# Designing a minibinder against a Bacteroidota zeta toxin domain-containing protein

A phenylalanine on a beta strand stood out in this zeta toxin domain-containing protein from Bacteroidota: its backbone hydrogen-bonded to the starting 72-residue minibinder, while a binder helix packed against it.

Target sequence: MNTFLHFVQLSLQQADFQPEKVAFEAGRIMLNRINELLNNNESFAFETTLSTLSYKNKILEAKEKGYTITLLFFWLQNVGLAKERVKTRVAEGGHNIEPDVIERRYIKGIKNLFEIYLPIVDGALIFDNSIGKHELIARKILNERLEIIKELTFVALKGSYD

Starting binder: MSRRRRRRRRDMGGTFIFAFKNPELIEKFLKAMASLSAERLEKVYSALVDYYSNSGYKNRDEFLERLLRRLQ

Computed backbone of the complex, before any changes:
């Protein structure tokens, strides 16, 4: 049973009520669970934002223990984010979640993808998952270099954090 | 509550990381994903979301095998 993914799902659902508190506790518990899985030599998977560096050292530790680390990144361009913010926040009345925080984490995640995580993972796929688009932008297959598939889109993605 | 799986998680947490001991399975998965049409990619993304919403898969290699079959 993949208890780790269950915990991530539960923690993300609970973020609707107290997002900052639940996210902090979920992060700590998730790192502890990763330690258990690594000690037991078990495979694992999780969803996260790349806006934090908390998983860098765990990825490096896992690679040293013989794990193959792969990453799927689904990019959603600003149009989708803007539409979601208008609909969701207006419909719910009062929101204390700052748009600036969402944008900062979005930009930081893309920066960390290119500067931190892509260099250390064994494989990766980067997709444009925007509304009306579903396409591969770039790929890094095991033991290969990053191959750019959609150059204009890739330039737009990499430029979004400058 | 489940209806409130926020689009902000999709916008902020659209990254899946796999740490697996079976590199042949992962390589097959990566190659299959890299060759997807737009329609199939949307279906695979839905399957990844289903995995997070459902707890029916017993281990991570089984999850990848089921996902690969769905891609074929």
């Amino acid at each position: 049973m993949n208890t780790f993914l269950h915990f991530v799902q539960l923690s993300l659902q609970q973020a609707d009520f107290q997002p900052e508190k639940v996210a902090f506790e979920a992060g700590r518990i998730m790192l502890n669970r990763i330690n258990e899985l690594l000690n037991n030599n078990e495979s694992f998977a999780f969803e996260t934002t790349l806006s934090t560096l908390s998983y860098k050292n765990k990825i490096l530790e896992a690679k040293e223990k013989g794990y193959t680390i792969t990453l799927l990144f689904f990019w959603l361009q600003n149009v989708g984010l803007a539409k979601e913010r208008v609909k969701t926040r207006v419909a719910e009345g009062g929101h204390n979640i700052e748009p600036d925080v969402i944008e900062r984490r979005y930009i930081k995640g893309i920066k960390n993808l290119f500067e931190i995580y892509l260099p250390i993972v064994d494989g990766a796929l980067i997709f444009d998952n925007s509304i009306g688009k579903h396409e591969l932008i770039a790929r890094k297959i095991l033991n290969e270099r990053l191959e750019i598939i959609k150059e204009l889109t890739f330039v737009a993605l990499k430029g979004s954090y400058d | 509550m489940s209806r409130r799986r926020r689009r902000r998680r999709r916008d902020m947490g659209g990254t899946f990381i796999f740490a697996f001991k079976n590199p042949e399975l992962i390589e097959k998965f990566l190659k299959a994903m890299a060759s997807l049409s737009a329609e199939r990619l949307e279906k695979v993304y839905s399957a990844l979301v289903d995995y997070y919403s459902n707890s029916g898969y017993k281990n991570r290699d089984e999850f990848l095998e089921r996902l690969l079959r769905r891609l074929q």

That residue was target Phe74. Binder residues 14 to 20, mostly a strand, paired alternately with target segments 44 to 48 and 68 to 74, and two binder helices covered the neighbouring surface. All structures, and all verdicts on binding, came from computation rather than measurement. Replacements always refer to the binder.

## The paired strand and its flanks

The first variant, p.Ile17Val + p.Lys21Glu + p.Met33Arg, was predicted to bind far more weakly than the start. It gave no reliable pose to inspect. Originally, binder Ile17 had touched target Phe46 and Leu71, Lys21 target Asn41 and Tyr67, and Met33 target Leu125 and Phe127. Lost bulk, charge reversal or a charge against hydrophobic residues could each have hurt.

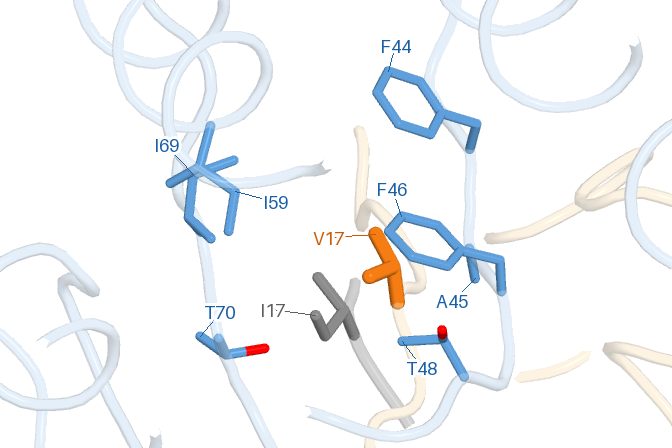
p.Ile17Val laid onto the earlier pose near target Phe46 and Ile59, with the old side chain gray, the new orange and target residues blue. In every panel, a dashed line is a polar contact in that particular model; the discussion ignores those that don't recur across predictions.

With p.Thr15Ser + p.Ala38Pro + p.Arg60Asp, the design became a better predicted binder and the running best. Binder Ser15 kept the backbone bond to target Thr48 and packed against it instead of Leu71. Pro38 still met target His134, while Asp60 gave up most of arginine's contacts. Proline may have stiffened its end of the helix, but no replacement was isolated.

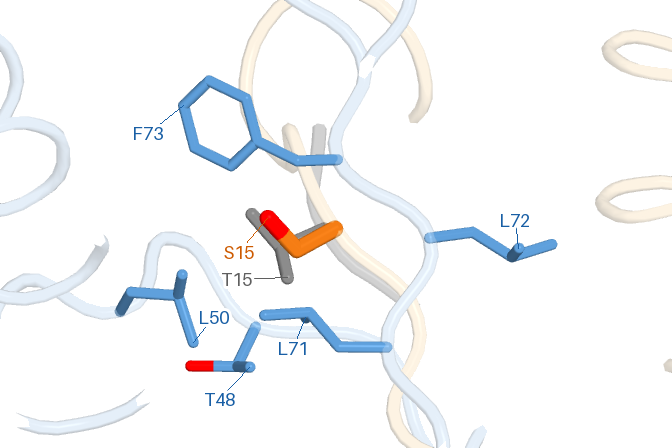
p.Thr15Ser beside target Thr48, Leu50 and Leu71.

Predicted binding was essentially unchanged by p.Arg5Asn + p.Phe18Leu, which was not kept. Binder position 5 had no lasting contact either way, and leucine reproduced phenylalanine's packing against target Ala45 and Leu72, suggesting the ring was dispensable.

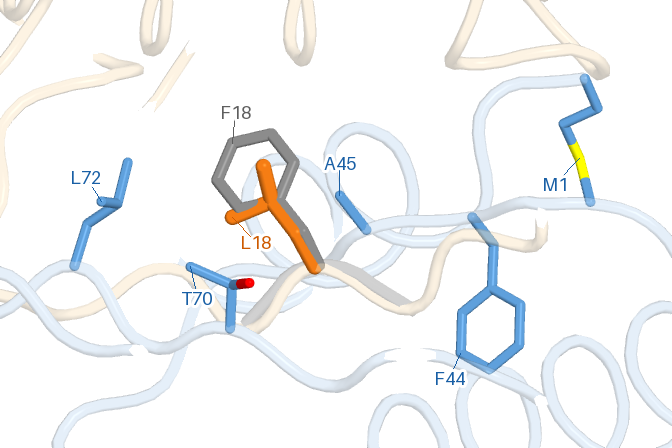
p.Phe18Leu near target Ala45 and Leu72.

## The helices over the target's sheet

The variant p.Phe20Met + p.Ile26Leu + p.Leu30Phe was a poorer predicted binder. Binder positions 20 and 26 kept their partners, but Phe30 left target Leu142 for Gly123 and Ala124. Binder Glu27 and Lys31 also lost target Leu142 and Ile141, so the first helix may have held that loop less well.

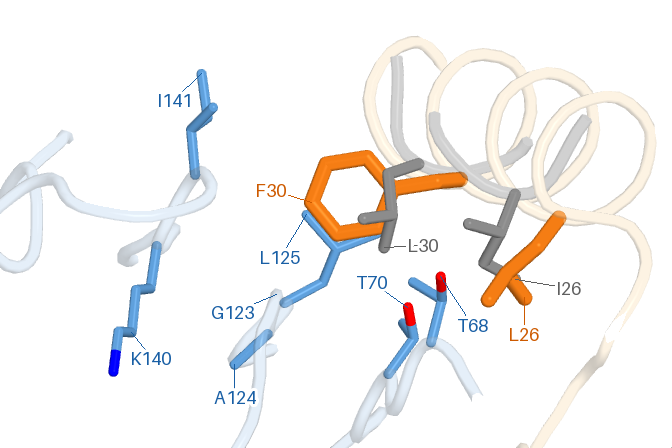
p.Leu30Phe and p.Ile26Leu near target Thr68, Thr70 and Leu125.

Combining p.Leu30Phe + p.Leu48Val gave a much poorer predicted binder. The pose moved, Phe30 lost leucine's contact with target Leu125, and the shorter Val48 no longer reached target Phe74. Uncovering these hydrophobic residues was a plausible cost.

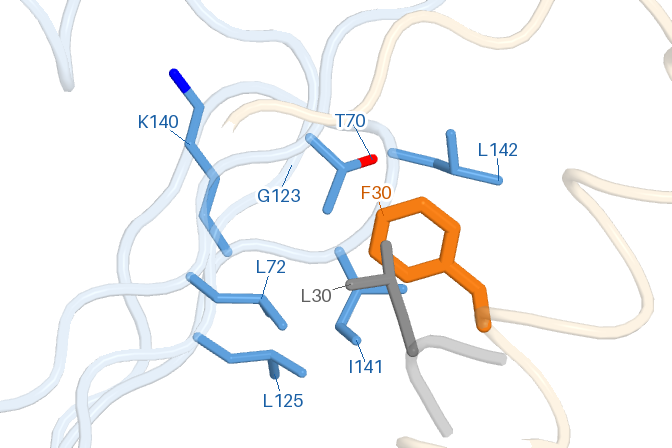
p.Leu30Phe among target Thr70, Leu125, Ile141 and Leu142.

Next, p.Ala34Phe + p.Pro38Ser was predicted to bind more weakly. Binder Phe34 reached beyond target Leu125 to Arg139 and Ile141, and Ser38 added a hydrogen bond to target His134. However, the binder shifted and lost its packing against target Leu142, perhaps displaced by the large ring.

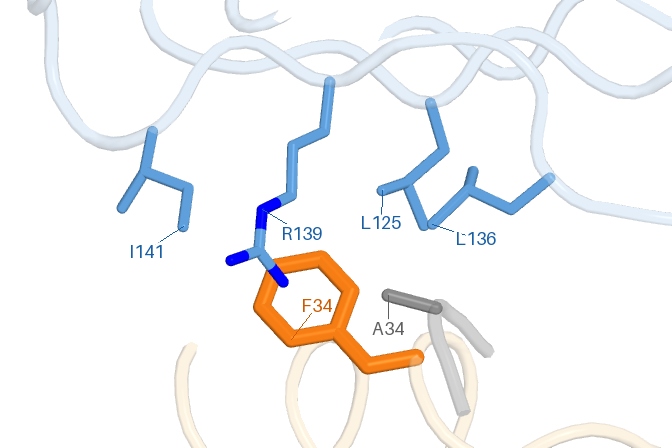
p.Ala34Phe beside target Leu125, Arg139 and Ile141.

A poorer predicted binder came from p.Ser15Gly + p.Leu41Ser + p.Glu42Trp. Glycine kept the backbone bond but lost packing against target Thr48 and Leu50. Binder Leu41 had rested on target Phe127, His134 and Glu135, whereas small, polar serine only grazed the first two. Tryptophan found no partner beyond target His134.

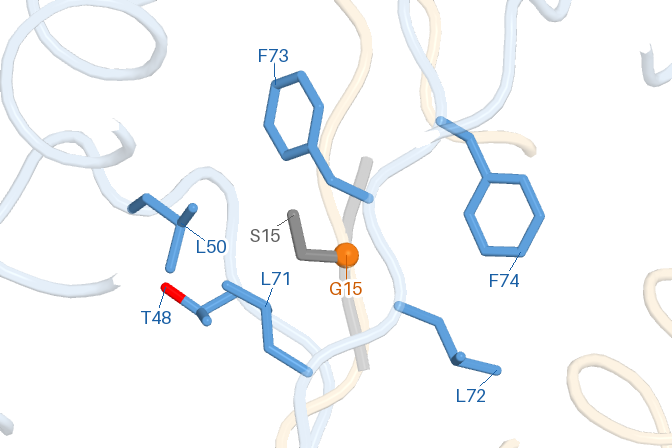
p.Ser15Gly near target Thr48 and Leu50.

The combination p.Arg9Ile + p.Gly14Leu + p.Leu41Val was predicted to bind more weakly. Binder position 9 stayed marginal, and Leu14 added nothing to glycine's backbone bond with target Phe74. Val41 lost target Glu135 in a shifted pose, again hinting that leucine's reach mattered.

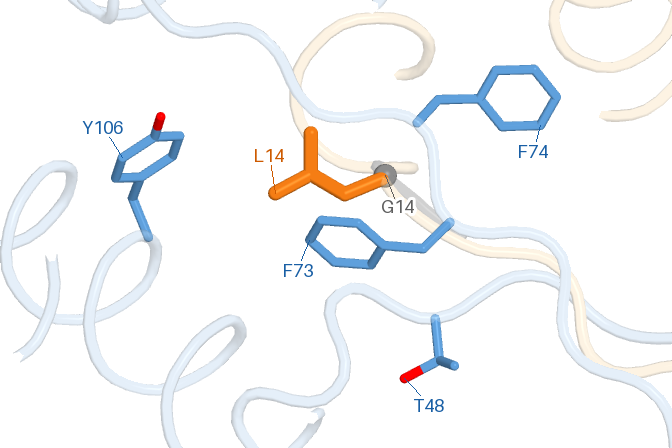
p.Gly14Leu beside target Phe73 and Phe74.

For p.Gly14Tyr + p.Ala19Ile + p.Leu30Tyr, predicted binding held level, and the running best stood. Binder Tyr14 kept its backbone bond, and Ile19 added target Ile69. Tyr30 left target Thr70 and Leu142 but retained Leu125 and hydrogen-bonded to the Lys140 backbone. A ring at binder position 30 was thus tolerable in this company.

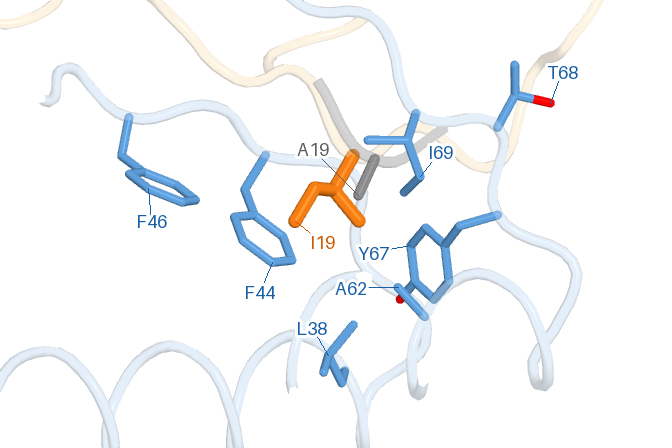
p.Ala19Ile among target Phe44, Tyr67 and Ile69.

The variant p.Phe20Tyr + p.Met33Thr + p.Ala34Gln was predicted to bind much more weakly. Binder Tyr20 lost target Ser43, Thr33 lost methionine's packing against target Leu125 and Phe127, and Gln34 touched target Ile141 instead of Leu125. Polar side chains probably suited this greasy patch poorly.

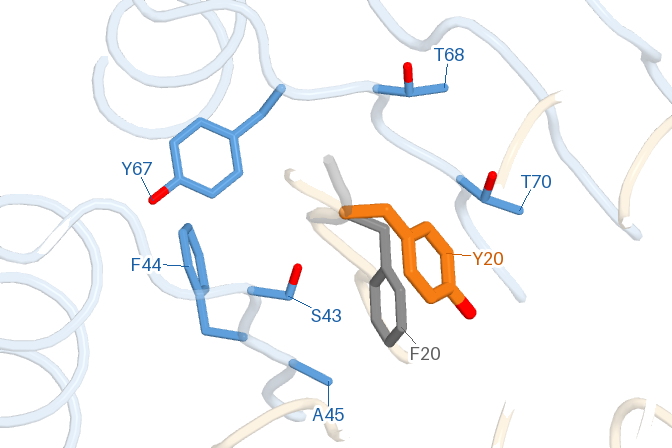
p.Phe20Tyr near target Ser43, Thr68 and Thr70.

Introducing p.Arg9Gln + p.Phe18Ile made no real difference to predicted binding, and neither was retained. Binder Arg9 had only brushed target Glu47, so little was at stake, and hydrophobic isoleucine still reached target Ala45 and Leu72.

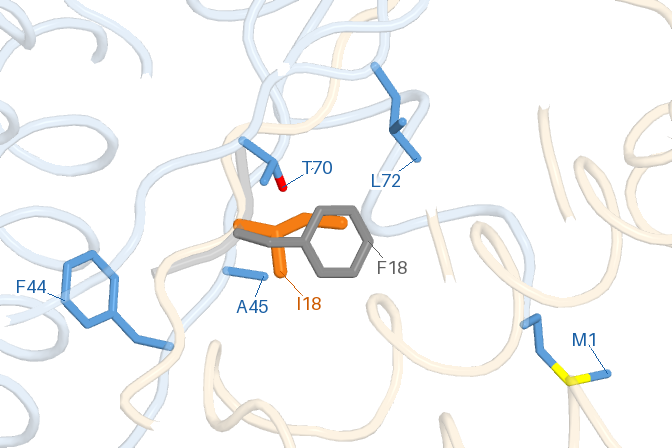
p.Phe18Ile near target Ala45 and Leu72.

The pair p.Arg6Phe + p.Ile26Ala was predicted to bind more tightly and became the running best. Binder Phe6 found target Phe4, where arginine had lacked a stable partner. Ala26 kept target Thr68 but released Thr70, which binder Phe20 took up as the pose adjusted. Either the aromatic contact or the freed space could have helped.

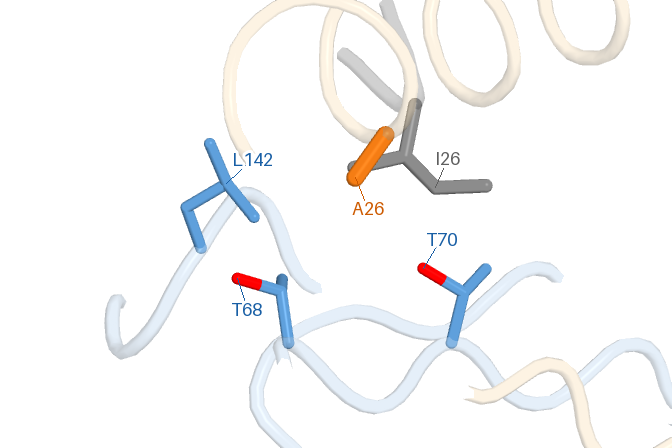
p.Ile26Ala beside target Thr68 and Thr70.

## The loops and the strand edge

Predicted binding stayed about the same with p.Arg5Glu + p.Asp11Asn, which was set aside. Binder position 5 remained unengaged, and position 11 only skimmed the surface around target Leu76, so their charges seemed to matter little.

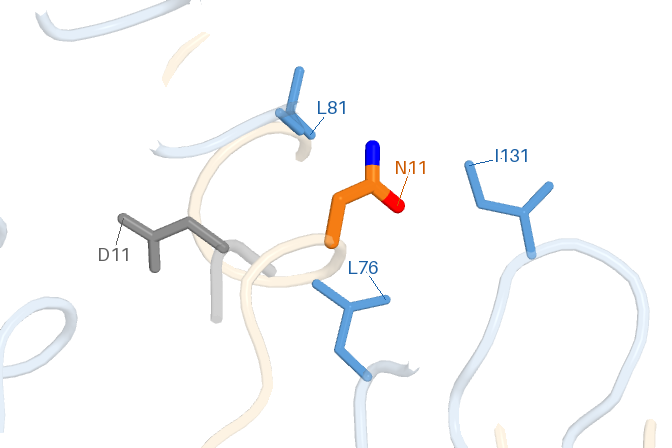
p.Asp11Asn near target Leu76, Leu81 and Ile131, with the old binder laid onto the new pose.

On its own, p.Asn59Thr produced a better predicted binder and was carried forward. Asparagine had packed against target Ser43, Phe44 and Ala45. Threonine kept the Ser43 packing and backbone bond and added a hydrogen bond to the Phe44 backbone. The pose shifted, and binder Tyr45 bonded to target Glu47. A beta-branched side chain with a hydroxyl plausibly suited this strand edge.

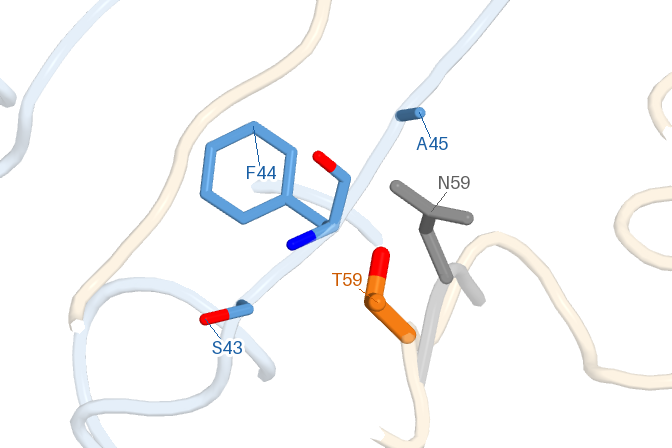
p.Asn59Thr along target Ser43, Phe44 and Ala45.

Against that running best, p.Phe18Ile + p.Leu41Val was a far poorer predicted binder. Binder Ile18 lost target Leu72, and Val41 lost target Phe74. Since isoleucine had been tolerated earlier, the cause may have been valine, the altered pose or trimming both side chains together.

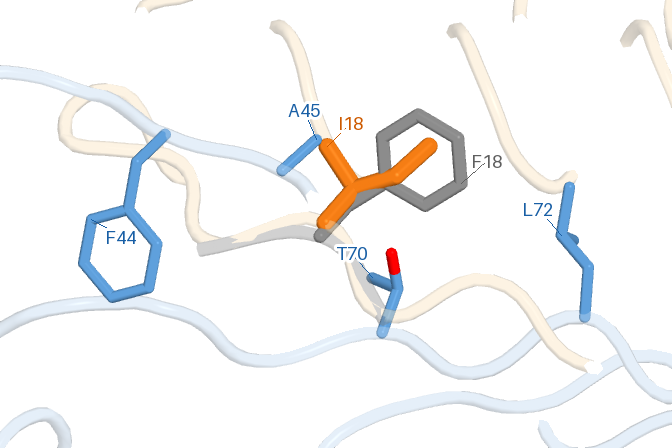
p.Phe18Ile near target Ala45, Thr70 and Leu72.

The variant p.Asp11Asn + p.Tyr52Leu was predicted to bind about as tightly and was not adopted. Binder Asn11 lost a glancing contact with target Asn129. Leu52 kept target Ala45 and added Phe46, suggesting that an aliphatic side chain sufficed there.

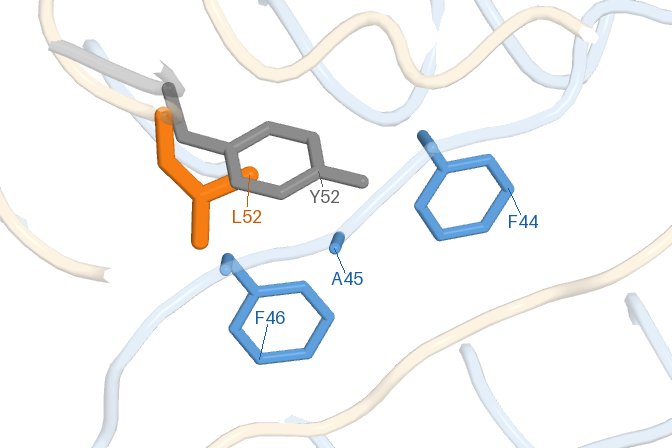
p.Tyr52Leu beside target Ala45 and Phe46.

With p.Phe16Ile + p.Gly56Tyr, the design was predicted to bind more weakly. Binder Phe16 had spanned target Ala45, Phe46 and Glu47, whereas isoleucine packed only against Phe74. Tyr56 lost the backbone hydrogen bond to target Arg33, which may have depended on glycine's flexibility.

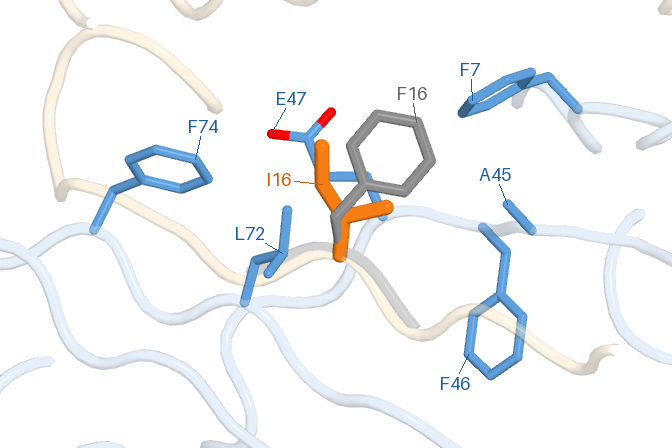
p.Phe16Ile among target Ala45, Phe46, Glu47 and Phe74.

The set p.Met12Glu + p.Tyr52Leu + p.Lys58Phe made a poorer predicted binder. Binder Glu12 lost methionine's contact with target Ala82, and Phe58 gave up lysine's packing against target Leu37 and its salt bridge to target Glu42. Leu52 made the same contacts as when tolerated, so the other replacements were likelier causes.

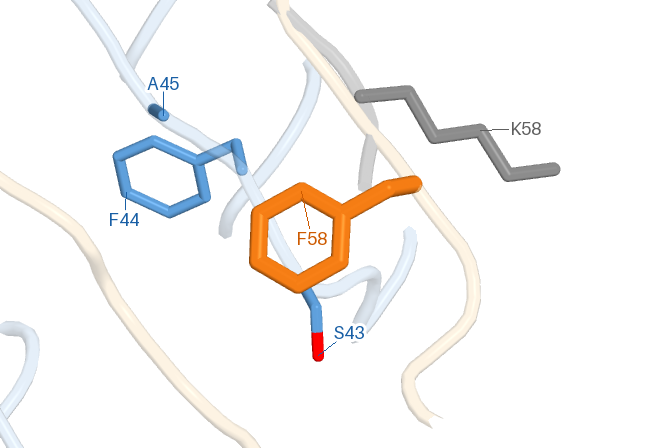
p.Lys58Phe near target Ser43, Phe44 and Ala45, with the old binder laid onto the new pose.

## The whole interface

The overall best carried p.Arg6Phe + p.Thr15Ser + p.Ile26Ala + p.Ala38Pro + p.Asn59Thr + p.Arg60Asp. It was predicted to bind far more tightly than the start, with a confidently modelled interface, although the contact from binder Phe6 did not persist.

Final binder: MSRRRFRRRRDMGGSFIFAFKNPELAEKFLKAMASLSPERLEKVYSALVDYYSNSGYKTDDEFLERLLRRLQ

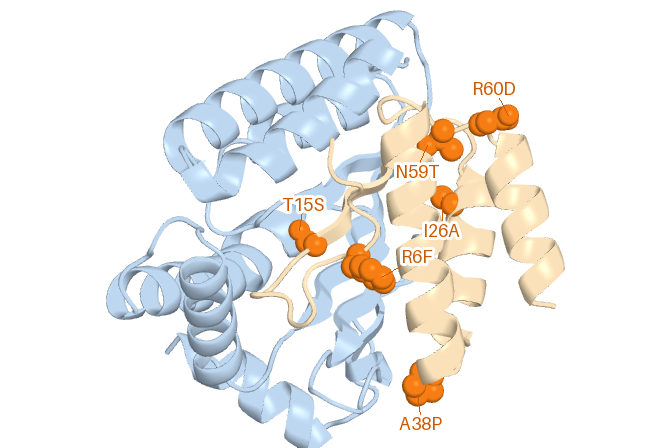
The final complex, with the target pale blue, the binder pale orange and side chains that differ from the start as orange spheres.

The predictions favored a binder whose residues 14 to 20 paired through the backbone with both target segments, with serine at 15 and hydrophobic side chains from 16 to 20. Phenylalanine was the safest choice at 16, 18 and 20. On the helices, they favored alanine at 26 and 34, proline at 38, leucine at 30 against target Leu125 and Leu142, and leucine at 41 against target Phe74 and Phe127. In the binder's later loop, they favored Gly56 by target Arg33, Lys58 opposite target Glu42, and Thr59, the only replacement tested alone.

They disfavored variants that shortened binder Leu41 or Leu48, made Met33 polar or charged, enlarged Ala34, or put phenylalanine at 30, though each of those replacements came with others.